Minibinder design against the Sin1 PH domain

The target was the SIN1-type PH domain of Schizosaccharomyces pombe Sin1, a subunit of target of rapamycin complex 2.

Target sequence: TYQEFLVWKRQPVSFMGRHERLLAIDGEYVHIMPSESKNIFETPKTSSIHAGSIILCKQSKKSPCNFKMIVSKNRETKRYDFEVLSALEAAIIVSRIRALMN

Starting binder sequence: QSLEARYGEIARAVRDIVAEARDEVRAARGNRELIAAFVNEARERAGISSEEVPFVRAYIRSEFRRVLAERERERRRGRRRR

Computed backbone of the complex, before any changes:
């Protein structure tokens, strides 16, 4: 049931553009990993997000290749904005993440 | 069970998976779908937890690189025979 997707994480400061990431869905977790890692001797720096902390995951109506995920942890809220290659892929990812949230 | 023993168990499972599918690895050239399949196989063989998944994926990629490096050395030796 492990599945991974190539995504681009948009930055809060628009001139930075976007950063390529691997988004993996496995068990009750969403892992956001670097697409390439030069640290072959250690586990890649990874954000591992338990589905219980995800309060919103939604595909954009205006830009269907985009979706957002809002995570609430330790009284803090973090927003991730992702872009993918196609609207179908965005829908698949959002559907998978929403299924974990229930 | 110690962390060293657990990592050894995972490493053995990954090496076995890669060895059994050596031809597929040599053909795949780092295909993400094959890596995902190997993560799922390691889960079945060694009971990988979700927290261990990033480590397992990194180790699978390392094993891919080792197998592909062997293939490249074999190609170089073939060219040098002439």

All structures here were computed, so every effect on binding is a prediction rather than a measurement.

Round 1 tried R57I in helix 3 of the binder, where the arginine lay against target E4 and M33 and formed a salt bridge with E4. The result was a poorer predicted binder. It could not be placed reliably on the target, so any explanation is tentative, but isoleucine offers no polar group to pair with E4.

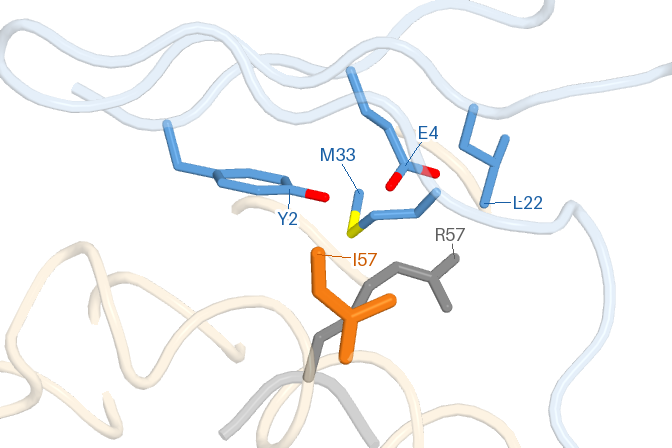
R57I beside target Y2, E4, L22 and M33, with the old side chain in gray, the new one in orange and target residues in blue. Each close-up shows one of several predicted models, with close polar atoms joined by dashes; only those that persist from model to model count as bonds in the text.

Round 2 made the change S50L in helix 3. The serine touched target Y29 and hydrogen-bonded to target H31 and the D26 backbone. Predicted binding stayed about the same, and the change was dropped. The variant's pose was uncertain, leaving it unclear how leucine was tolerated.

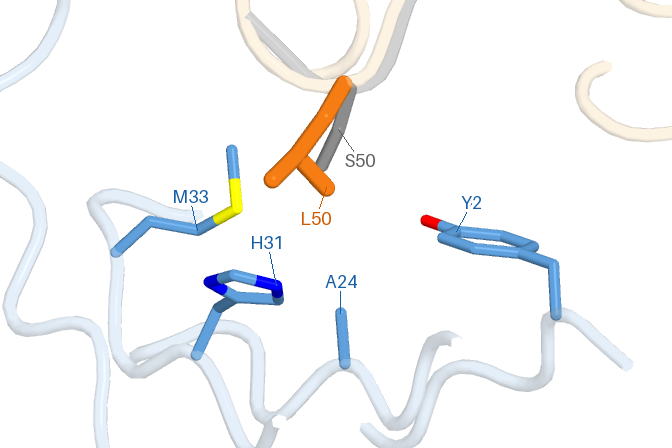
S50L near target Y2, A24, H31 and M33, with the old binder superimposed on the new pose.

In round 3, A36V enlarged a helix 2 residue that rested on target Y2. This gave neither a better nor a poorer predicted binder, and alanine stayed. Valine reached target E4 as well as Y2, but binder R43 lost its salt bridge to target D26 and binder S50 lost hydrogen bonds, so gains and losses may have cancelled.

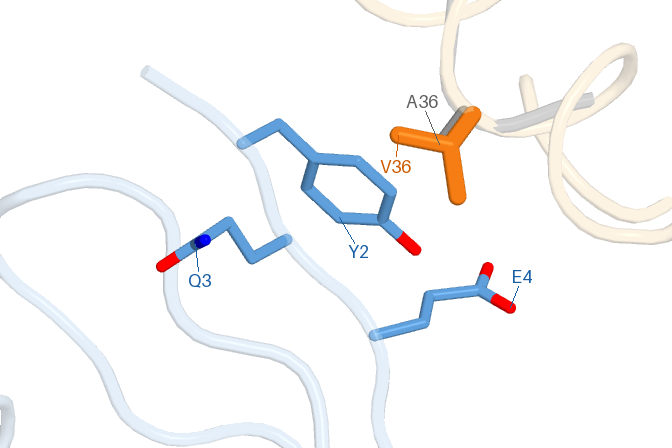
A36V with target Y2, Q3 and E4.

Round 4 returned to the binder arginine that contacted target E4 and M33, with R57H. The variant was about level with the parent sequence as a predicted binder and was not kept. Histidine hydrogen-bonded to E4 and still lay against M33. Taken with R57I, this suggested that a polar partner for E4 mattered more than a full positive charge.

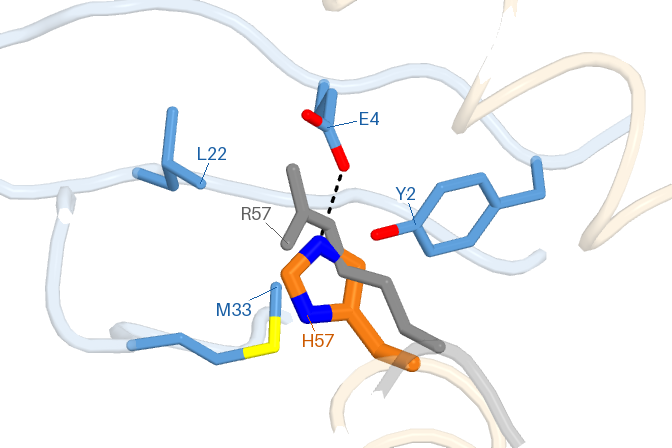
R57H with target Y2, E4, L22 and M33.

Round 5 tested A58F in helix 3, where alanine touched only target P44. A better predicted binder resulted, and it became the parent sequence. The ring kept P44 and extended to target M33, P34 and S37, while binder V53 gained contact with target H31. The larger side chain probably covered a partly nonpolar surface that alanine had left open.

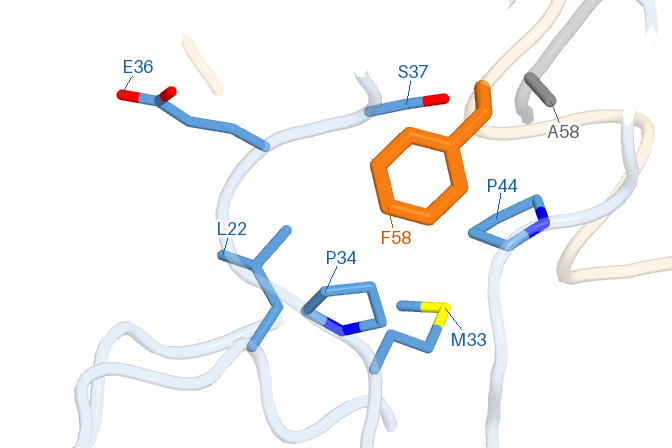
A58F among target L22, M33, P34, E36, S37 and P44.

Further along helix 3, round 6 introduced R65Y at an arginine that hydrogen-bonded to the backbone of target S37. This made a poorer predicted binder and was discarded. Tyrosine found no lasting contact, and binder R57 came away from target M33. Arginine's long, flexible side chain may have been better able to reach that target loop.

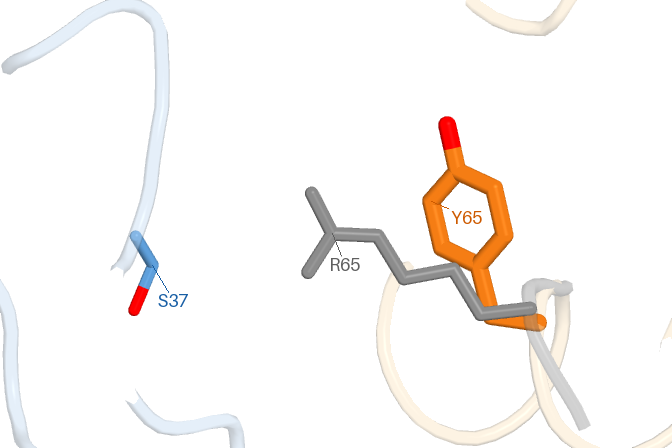
R65Y with target S37.

Round 7, F58Y, added a hydroxyl to the binder ring lying against target M33, P34, S37 and P44. Predicted binding was essentially unchanged, so phenylalanine remained. Tyrosine preserved most of the packing and hydrogen-bonded to the P34 backbone. The shared aromatic ring seemed to supply the benefit, with the new bond perhaps only repaying the cost of removing water from the hydroxyl.

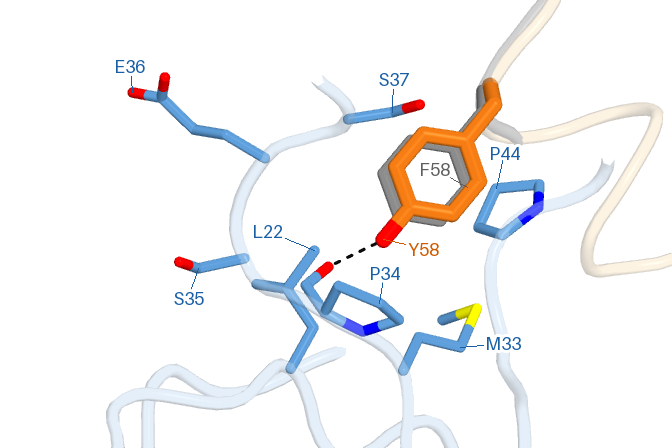
F58Y among target L22, M33, P34, S37 and P44.

In round 8, V53Q replaced a helix 3 valine that sat against target Y2 and H31. The variant was a poorer predicted binder than the parent sequence and was set aside. Glutamine touched the same residues, but the salt bridge to target D26 was lost, as were contacts from binder S50 and P54 to H31. A longer, polar side chain probably fitted less well against these rings.

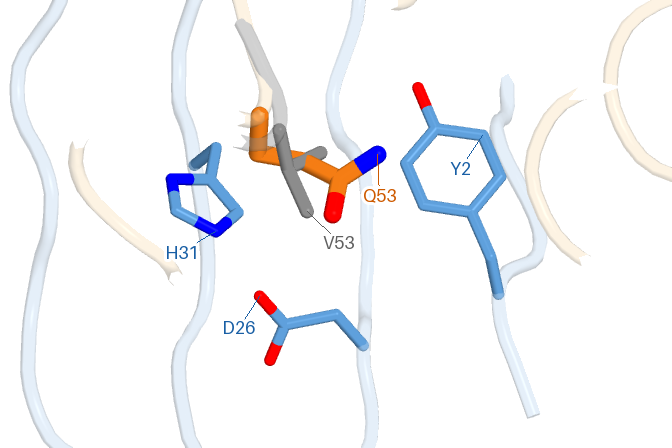
V53Q with target Y2, D26 and H31.

Round 9 combined R57I, F58Y and R65Q. In the parent sequence, R57 contacted target E4 and M33, F58 covered the target patch around M33 and P44, and R65 bonded to the target S37 backbone. The combination was a far poorer predicted binder and went no further. No dependable pose emerged. R57I was a plausible contributor, given round 1, but the effects of the three changes could not be separated.

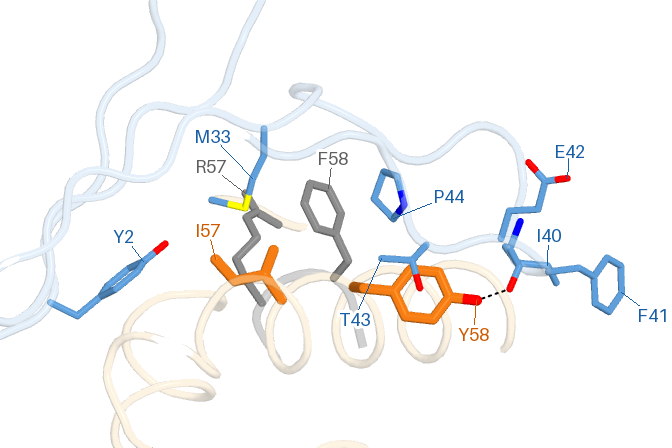
F58Y and R57I with target residues including Y2, M33, I40, F41 and P44.

Round 10 altered helix 2 with R32A, A36F and V39I. Binder R32 had leaned on target E4, and the other two on target Y2. Together they produced a poorer predicted binder, and none was kept. Binder A32 made no stable contact, F36 spread across target Y2, Q3 and E4, and I39 stayed on Y2. Binder N40 lost both its packing and its hydrogen bond with Y2, which may reflect crowding, though no single change could be blamed.

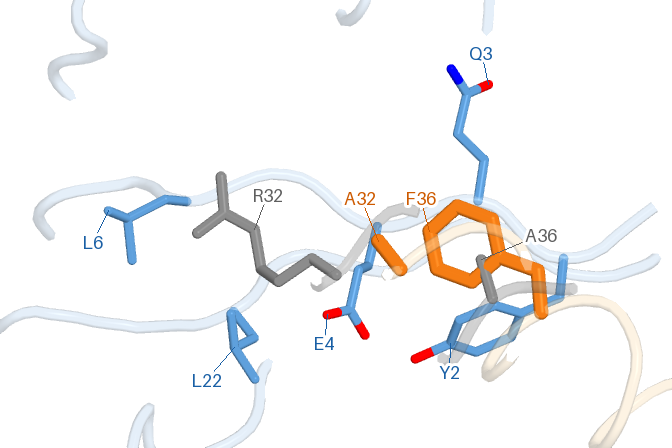
A36F and R32A with target Y2, Q3, E4, L6 and L22.

Round 11 tried F55Y at a helix 3 position with no consistent target contact. It was a comparable predicted binder, and the parent sequence stood. Tyrosine only grazed target I40, so the position was probably too peripheral for a hydroxyl to matter.

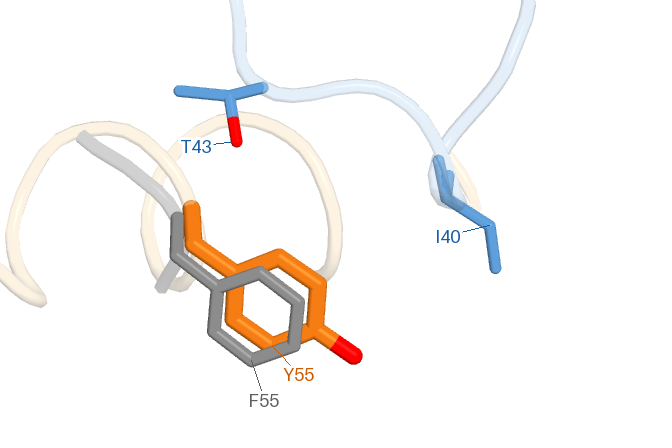
F55Y with target I40 and T43.

Round 12 brought together E24R in helix 1, R43K in helix 2 and S49T in a binder loop. Of the old residues, only R43 steadily engaged the target, through its salt bridge with D26. This set made a better predicted binder, and all three changes entered the parent sequence. Lysine kept the salt bridge and also packed against D26, while binder S50 gained a hydrogen bond to target H31. Binder R24 and T49 had no steady contacts. A closer fit at D26 was one possible reason, but none of the changes was tested alone.

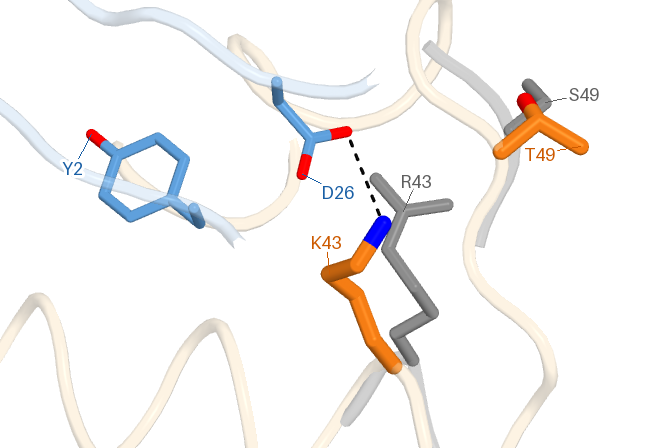
R43K and S49T with target Y2 and D26.

In round 13, I35A shortened a helix 2 residue that had no persistent contact with the target. The outcome was a better predicted binder, which was carried forward. Alanine did not engage the target either. Elsewhere, binder R57 gained a salt bridge to target E36, while binder S50 lost a hydrogen bond to target H31 and binder F58 left target S37. The helices may have settled differently, but the contacts did not clearly explain the gain.

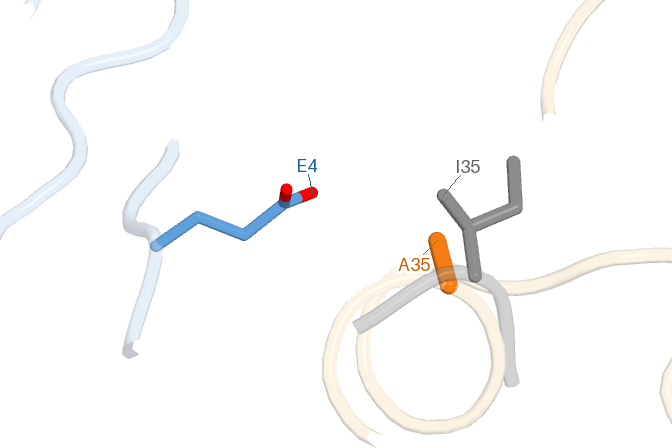
I35A with target E4.

Round 14 tested R76G near the end of helix 3, where arginine had no regular target partner. Predicted binding hardly moved, and the change was not adopted. Glycine had no partner either, consistent with a position outside the interface.

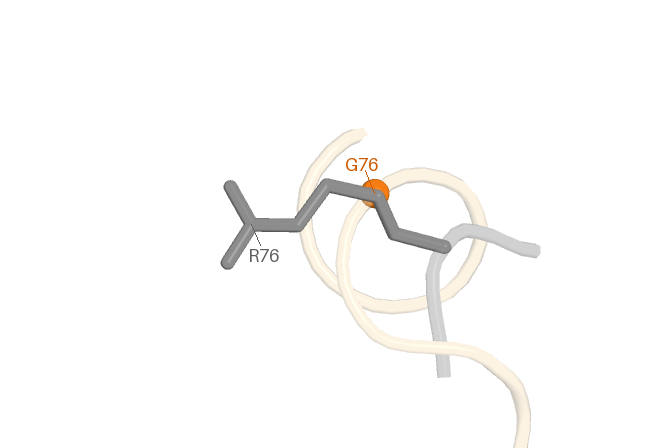
R76G, with no target residue close enough to be drawn.

The best design came from round 13. It carried E24R, I35A, R43K, S49T and A58F, and was a far better predicted binder than the start, with a confidently modeled interface.

Final binder sequence: QSLEARYGEIARAVRDIVAEARDRVRAARGNRELAAAFVNEAKERAGITSEEVPFVRFYIRSEFRRVLAERERERRRGRRRR

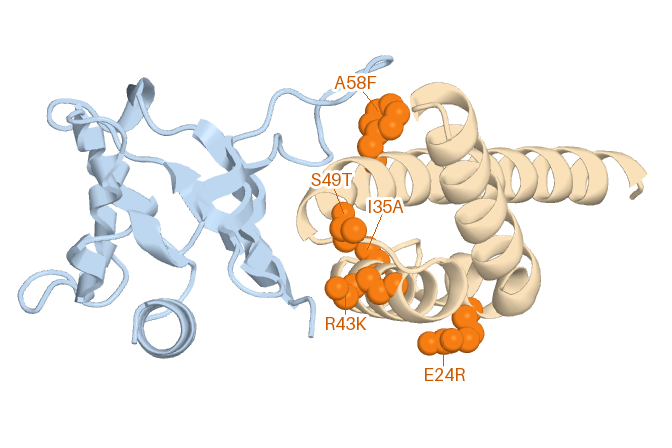
The whole final complex, with the target in pale blue, the binder in pale orange and side chains that differ from the start as orange spheres.

Overall, the predictions favored an interface carried by binder helices 2 and 3. Target Y2 was met by compact nonpolar residues at binder positions 36, 39 and 53, and by a hydrogen bond from binder N40 to its backbone. Binder S50, E51 and P54 lined the target strand bearing Y29, H31 and M33. Binder position 58 favored an aromatic ring, which in the final model lay against target I40 and P44. The target's acidic residues suited positive or hydrogen-bonding partners, with binder K43 at D26 and binder R57 at E4 and E36, while binder R61 and R65 reached the target loop from E36 to N39. The predictions argued against isoleucine at binder position 57, glutamine at 53 and tyrosine at 65, and against removing R32 while enlarging positions 36 and 39.